# A helical minibinder against a Sulfurihydrogenibium toprim domain protein

The target was a putative toprim domain protein from Sulfurihydrogenibium, and the sequence used may represent a single domain of it.

Target sequence: MSELQSFEDWKEKLREESIKSDVCVLVEGINDLRKLSNYGIQNIIVLKGQRFYDVAEKILEKYNKVIILFDLDKHGNKMVQQFKKILENEGIEVDLSFREFLKGLNIEEIENLP

Starting binder sequence: SEAEAEQAALKAELQALIARGGSSEADIHEAKRLLRHLFNFRRKGKAGSKESKEYKAQLKALLKKMKQQ

Backbone model:
Amino acid sequence: MSELQSFEDWKEKLREESIKSDVCVLVEGINDLRKLSNYGIQNIIVLKGQRFYDVAEKILEKYNKVIILFDLDKHGNKMVQQFKKILENEGIEVDLSFREFLKGLNIEEIENLP
Amino acid sequence: SEAEAEQAALKAELQALIARGGSSEADIHEAKRLLRHLFNFRRKGKAGSKESKEYKAQLKALLKKMKQQ
Repeated sequence: MSELQSFEDWKEKLREESIKSDVCVLVEGINDLRKLSNYGIQNIIVLKGQRFYDVAEKILEKYNKVIILFDLDKHGNKMVQQFKKILENEGIEVDLSFREFLKGLNIEEIENLP
Repeated sequence: SEAEAEQAALKAELQALIARGGSSEADIHEAKRLLRHLFNFRRKGKAGSKESKEYKAQLKALLKKMKQQ
């Protein structure tokens, strides 16, 4: 995949990926969902209020690729590693490139995106 | 592509076995897992890799086993 060039490019590319029927976007909470929905991003799964394995099973049932956008803090980092390990072992493509781009912008919380 | 057509055929075979019944949940789960790996390797342009070929061989062997149940 080509490198993301700007935050506007980030939004456009994420939207383009998120409308694919076999791609989902995984976020921590409802406020993250609201923020991303304002950008036109689709197929968003919210982790809060669900058990880890229930979310993983939901992903396995319908999707081939997951874009993980947990908050860029210690807790989010831990959850990224847990999901990545399980989902990649099951053959799901895990895409962290959108999350890594936000690290370069010093953005830690998805709900605080512009 | 030839890899895309082959994977579609393997998927259809699995779906038919699921619909027929008689396969264990563990075998169905493993077959789905192997098929997802094959799809992922194809998406990344690695359908000809050693790893992809190994997953394909495992899936074919598992489907053969399931047919005999």

The site combined charged side chains with accessible backbone. Target Asn89 and Glu90 ended a helix, from which a loop through Gly91 and Ile92 led to Glu93 on a strand. Nearby lay Leu60, Asn64, Lys65 and Asp22.

The 69-residue binder addressed this surface with its second helix. Binder His29, Arg33, Arg36 and His37 gathered around target Asn89 to Gly91. Further along, binder Phe39 rested against target Asn64, while binder Asn40, Arg43 and Lys44 reached target Glu93.

Each candidate was made from, and compared with, the best design so far, called the reference. All structures and effects on binding were computational predictions, and none was measured.

## The arginine face and the neighbouring helix

The first candidate combined R33Y, F39H and R43N, and predicted affinity decreased sharply. In the reference, binder Arg33 hydrogen-bonded to the backbone of target Asn89, Phe39 leaned on target Asn64, and Arg43 formed salt bridges with target Asp22 and Glu93. The candidate could not be placed reliably on the target. Removing positive charge opposite acidic residues was a plausible cause, though no single change could be blamed.

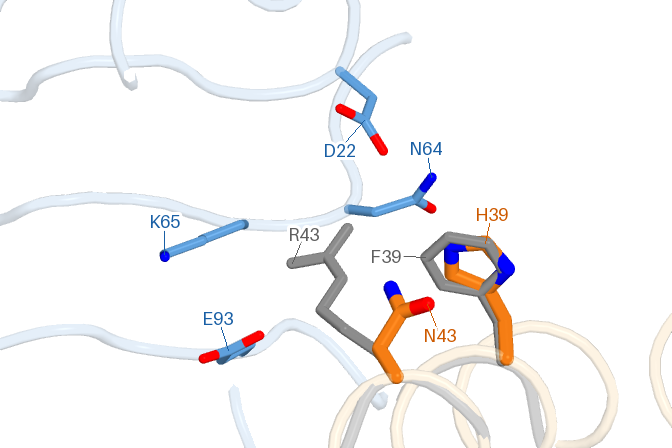
Binder changes R43N and F39H are laid onto the earlier pose near target Asp22, Asn64, Lys65 and Glu93, with old side chains gray, new ones orange and target residues blue. The close-ups each come from a single predicted structure, whose polar contacts are dashed; the discussion ignores those that don't recur across predictions.

R33K with A57K ranked far lower. Lysine kept the charge at binder position 33 but lacked the broad guanidinium group that arginine presented near target Asn89 and Glu90. No dependable binding mode emerged, and the accompanying change in the third helix left the cause open.

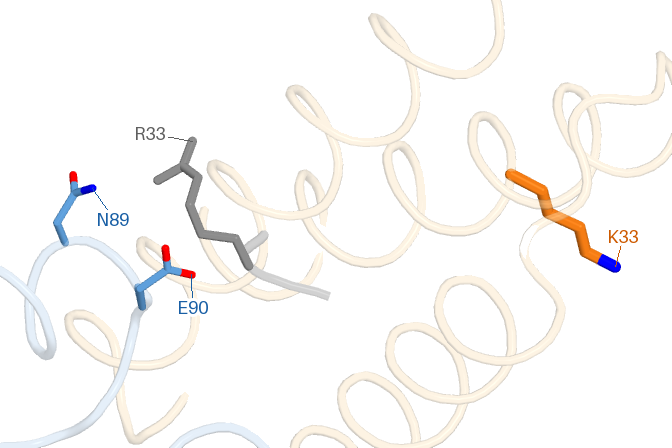
R33K is superimposed on the earlier pose beside target Asn89 and Glu90.

A57K alone was expected to be a much weaker binder. Binder Ala57 had no persistent contact with the target, yet with lysine there the pose became uncertain, which the contacts did not explain. Since this change was so damaging by itself, the previous candidate said little about R33K.

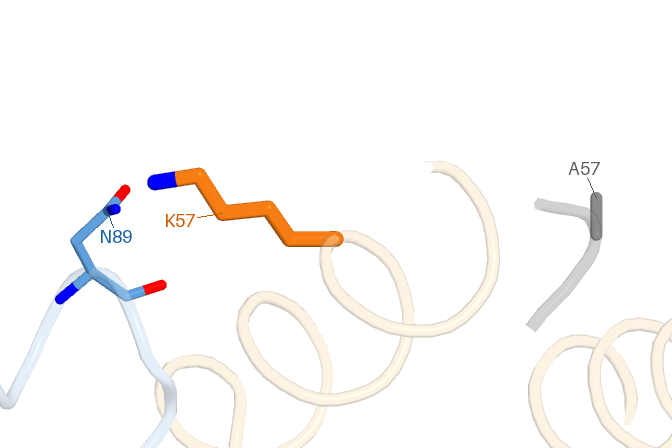
A57K is shown on the earlier pose with target Asn89.

## Around the target's Gly91 loop

H37M with Q68S left predicted affinity about the same. Binder His37 had hydrogen-bonded to the backbone of target Asn89 and sat against Gly91, whereas methionine only grazed Gly91. Position 68, near the binder's C-terminus, engaged the target in neither form.

The neighbours rearranged as well. Binder Arg33 lost its bond to target Asn89, and Arg36 lost its salt bridge to target Glu90. In exchange, binder Arg36 and Asn40 gained hydrogen bonds to the target backbone at Leu60 and Asn64, respectively. Gains and losses apparently balanced, and neither change was kept.

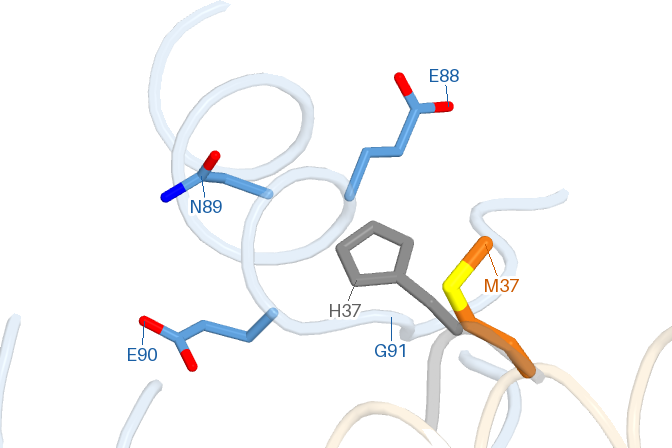
H37M appears beside target Glu88, Asn89, Glu90 and Gly91.

For R33I with R36K, the predicted effect was strongly negative. Binder Arg36 had lain against target Leu60 and Gly91 while engaging both the backbone and the carboxylate of Glu90. Lysine preserved the charge but probably could not reproduce that geometry, and isoleucine at 33 had no side-chain donor for target Asn89. Either change could have contributed to the loss of a well-defined pose.

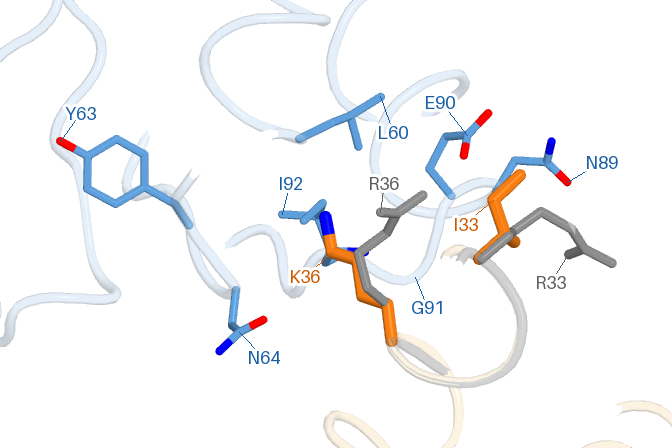
R36K and R33I are laid onto the earlier pose among target Leu60, Asn89, Glu90 and Gly91.

## Binder positions 43 and 36

With R43Y, predicted affinity decreased. Binder Arg43, late in the second helix, had paired with target Asp22 and Glu93 despite the like charge of target Lys65 nearby. Tyrosine could offer a hydrogen bond but no positive charge, and the binder's placement became unreliable.

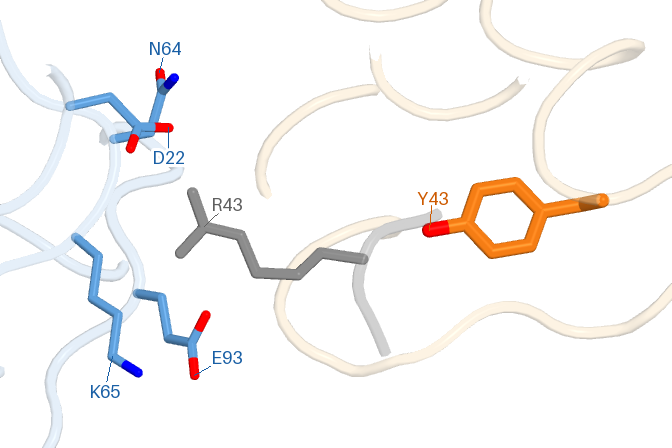
R43Y is overlaid on the earlier pose near target Asp22, Asn64, Lys65 and Glu93.

The R43L candidate ranked far lower. Leucine offered the same target carboxylates only hydrocarbon, and again no convincing complex formed. Together, these replacements suggested that this spot favored a long, positively charged side chain, with attraction to the acids outweighing repulsion from target Lys65.

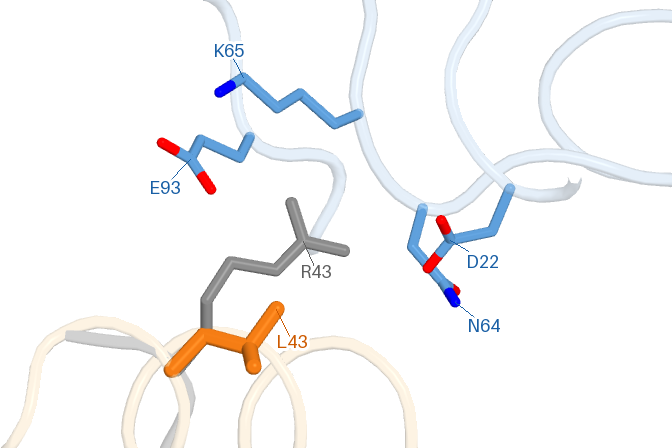
R43L is overlaid on the earlier pose with target Asp22, Asn64, Lys65 and Glu93.

R36T gave lower predicted affinity. Binder Arg36 had stretched between target Leu60 and Glu90, and without it the pose was poorly determined. Threonine, neutral and less suited to a helix, was probably too short to cover that distance. This single change showed that position 36 mattered by itself, and the starting design remained the reference.

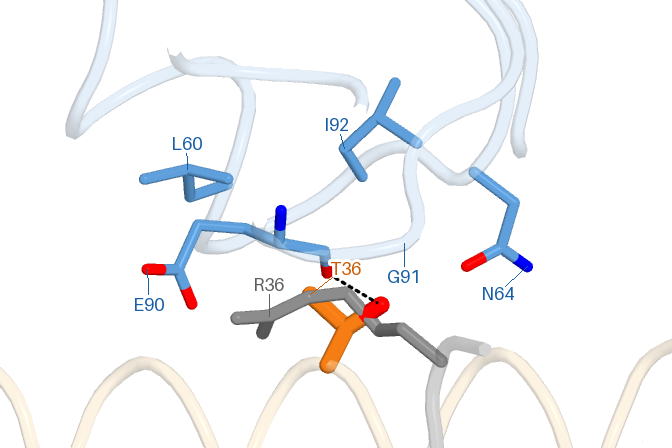
R36T is shown with target Leu60, Asn64, Glu90, Gly91 and Ile92.

## Between target Asn64 and Glu93

Combining H37M, F39V and K46E increased predicted affinity. Binder Met37 again gave up histidine's bond to target Asn89, the smaller Val39 preserved the packing against target Asn64, and Glu46, in the loop after the second helix, made no lasting target contact. The rearrangement seen earlier with H37M recurred, including the new backbone bonds from binder Arg36 and Asn40, and binder Lys44 eased away from target Glu93.

Because a similar rearrangement had brought no benefit before, F39V or K46E may have made the difference, but neither was isolated. All three changes entered the reference.

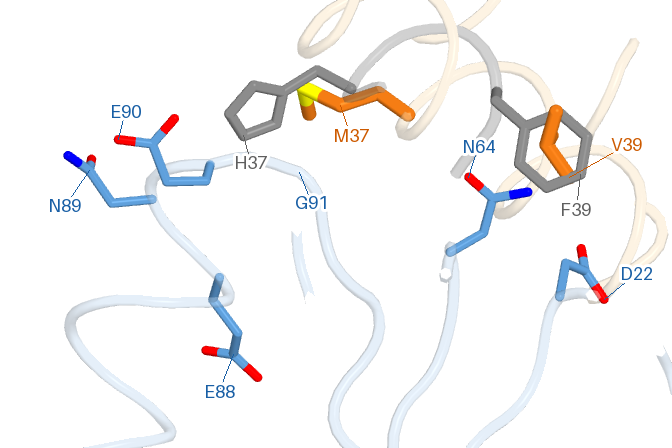
H37M and F39V are shown with target Asp22, Asn64 and the stretch from Glu88 to Gly91.

R33K with N40S had a negative predicted effect. Binder Lys33 still lay against target Glu90 and even recovered the bond to the Asn89 backbone. Binder Asn40, however, had linked the backbones of target Asn64 and Gly91 through hydrogen bonds, and the shorter serine bonded to target Glu93 instead. Binder Lys44 also settled back against Glu93. Losing the link between the target's loops seemed the likelier cost, although the changes were not separated.

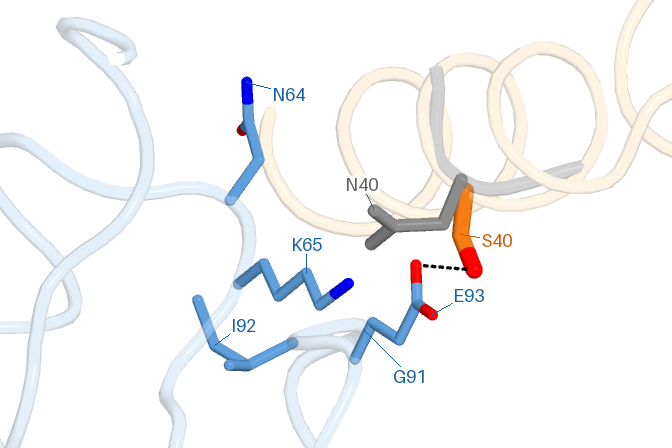
N40S sits among target Asn64, Lys65, Gly91, Ile92 and Glu93.

K44R ranked higher and became the reference. At the end of the second helix, binder Lys44 had only brushed target Glu93, whereas arginine formed a salt bridge with it, plausibly through its longer reach and the good fit of guanidinium to carboxylate. Binder Arg43 released Glu93 but held on to target Asp22, so each arginine now had its own acidic partner.

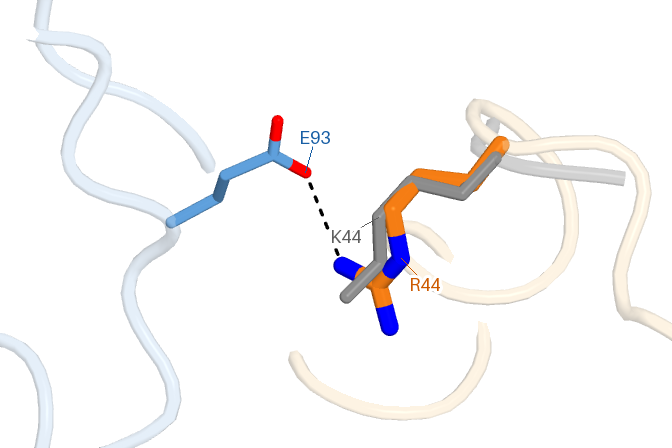
K44R is shown next to target Glu93.

## The binder's loop and the middle of the interface

When E46K was paired with K50A, predicted affinity decreased steeply. Neither binder position held a steady contact with the target, before or after. Even so, binder Asn40 lost its hydrogen bond and packing with target Asn64, and relief of the like-charge approach between binder Arg43 and target Lys20 evidently did not compensate. The loop and the start of the third helix may have influenced how the second helix sat. That would fit a useful role for Glu46, but K50A could equally have been responsible.

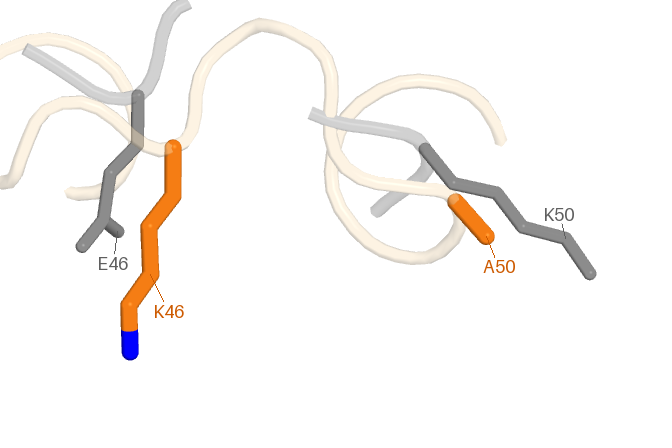
E46K and K50A are shown on the binder, with no target residue close enough to draw.

N40L was expected to be a far weaker binder. Leucine was similar in size to binder Asn40, but its side chain could not hydrogen-bond to the backbone of target Asn64 or Gly91, and the complex lost its defined arrangement. Read alongside the serine candidate, this suggested that the position needed both the polarity and the reach of an amide.

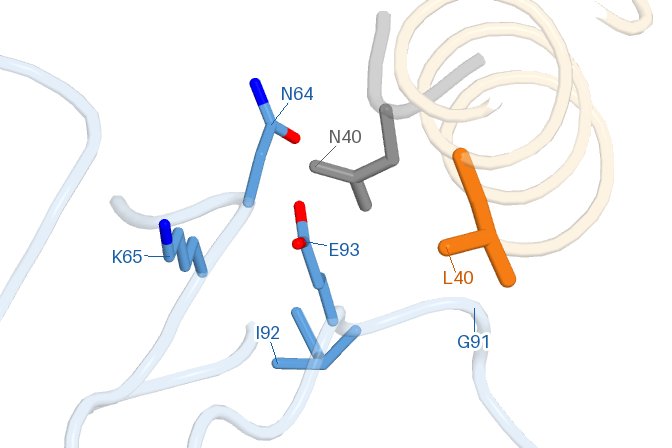
N40L appears with target Asn64, Lys65, Gly91, Ile92 and Glu93.

The candidate carrying H29R, R36L and R43H ranked much lower. In the reference, binder His29 hydrogen-bonded to target Glu90, Arg36 to the target backbone at Leu60 and Glu90, and Arg43 paired with target Asp22. No trustworthy pose remained. The result agreed with the earlier single replacements of these arginines and left the effect of H29R unknown.

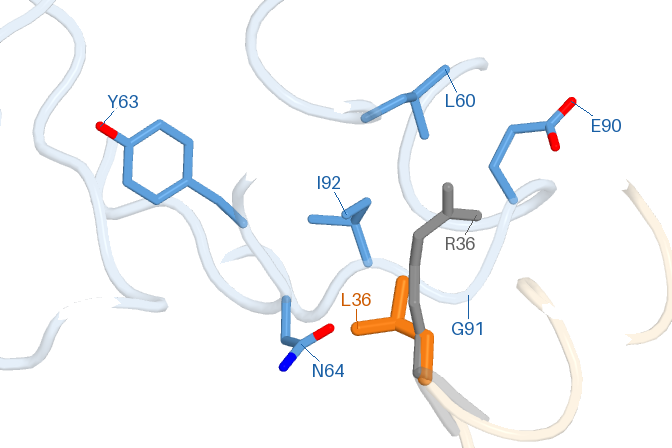
R36L is laid onto the earlier pose near target Leu60, Tyr63, Asn64, Glu90, Gly91 and Ile92.

## The supporting helices and the Asn64 contact

For Y55L with K56V, the predicted effect was positive, and both changes were carried forward. These positions in the binder's third helix had no sustained target contact in either design, so the interface offered no explanation. The aliphatic side chains might have improved the binder's own packing, but neither change could be credited individually.

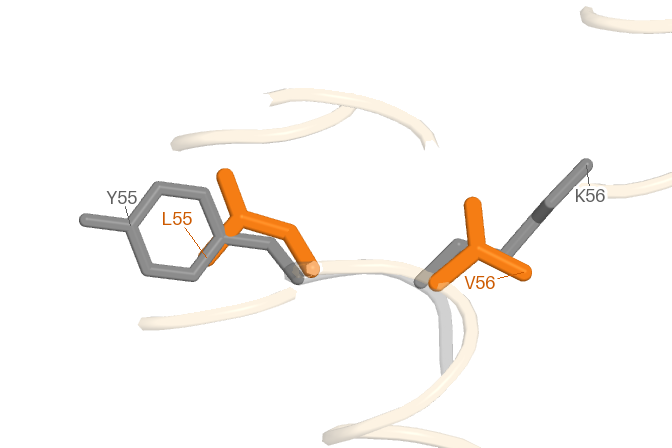
Y55L and K56V are shown on the binder, with no target residue within drawing distance.

V39E lowered predicted affinity. Glutamate retained the packing of binder Val39 against target Asn64 and added a hydrogen bond to it, while binder Arg43 regained its salt bridge with target Glu93. But the new carboxylate lay close to target Asp22. Repulsion, perhaps together with the cost of shielding a charge from water, appeared to outweigh the added contacts.

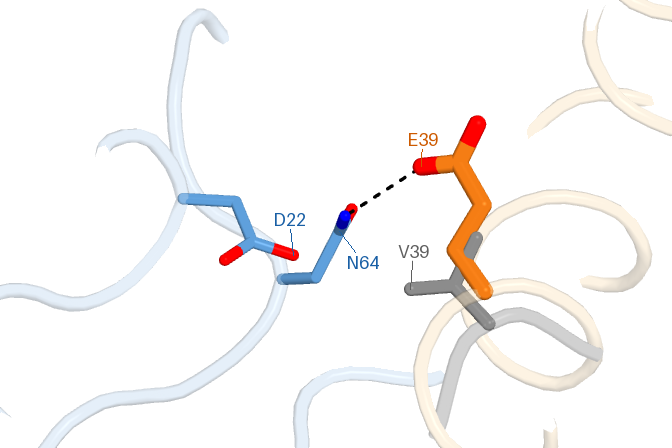
V39E is shown beside target Asp22 and Asn64.

Q15D with A57K ranked lower. Neither position, in the binder's first and third helices respectively, engaged the target consistently, and binder Arg33 actually regained its bond to the backbone of target Asn89. The contacts did not account for the decline. A57K had been unfavorable alone, though aspartate, a poor helix former, may also have contributed.

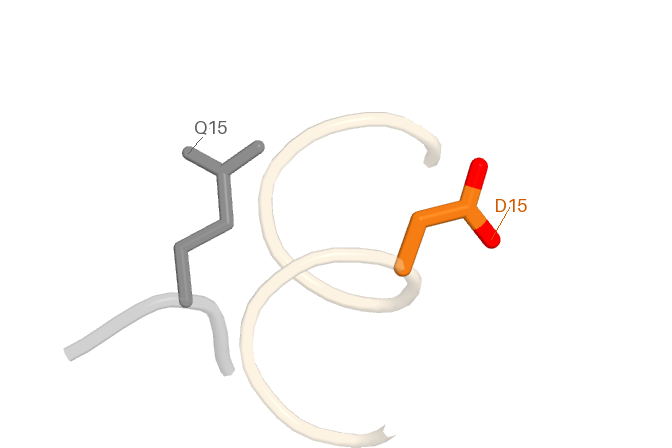
Q15D is shown with the old binder laid onto the new pose and no target residue near enough to draw.

## What the site favored

The best design carried H37M, F39V, K44R, K46E, Y55L and K56V. It ranked far higher than the start, and its interface was predicted with confidence.

Final binder sequence: SEAEAEQAALKAELQALIARGGSSEADIHEAKRLLRMLVNFRRRGEAGSKESKELVAQLKALLKKMKQQ

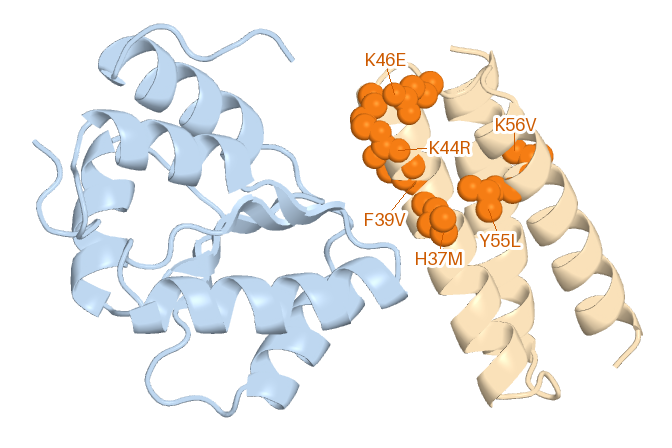
The whole final complex is shown with the target pale blue, the binder pale orange and side chains that differ from the start as orange spheres.

The predictions favored a helix that hydrogen-bonded to the target's backbone and paired with its acids. At the centre, binder Arg36 provided a long donor reaching the backbone of target Leu60 and Glu90, and binder Asn40 provided an amide spanning target Asn64 and Gly91. At one end, binder Arg43 and Arg44 matched target Asp22 and Glu93, with arginine preferred over lysine at 44. At the other, binder His29 and Arg33 contacted target Glu90, although neither was varied alone. An uncharged packing residue such as valine suited binder position 39, against target Asn64.

The predictions argued against neutral replacements for binder Arg36 or Arg43, a hydrophobic or probably a shorter residue at 40, an acid at 39 beside target Asp22, and lysine at 57. They also favored keeping binder Glu46 with Lys50, and Leu55 with Val56, although none of these held a steady contact with the target and their individual contributions remained unresolved.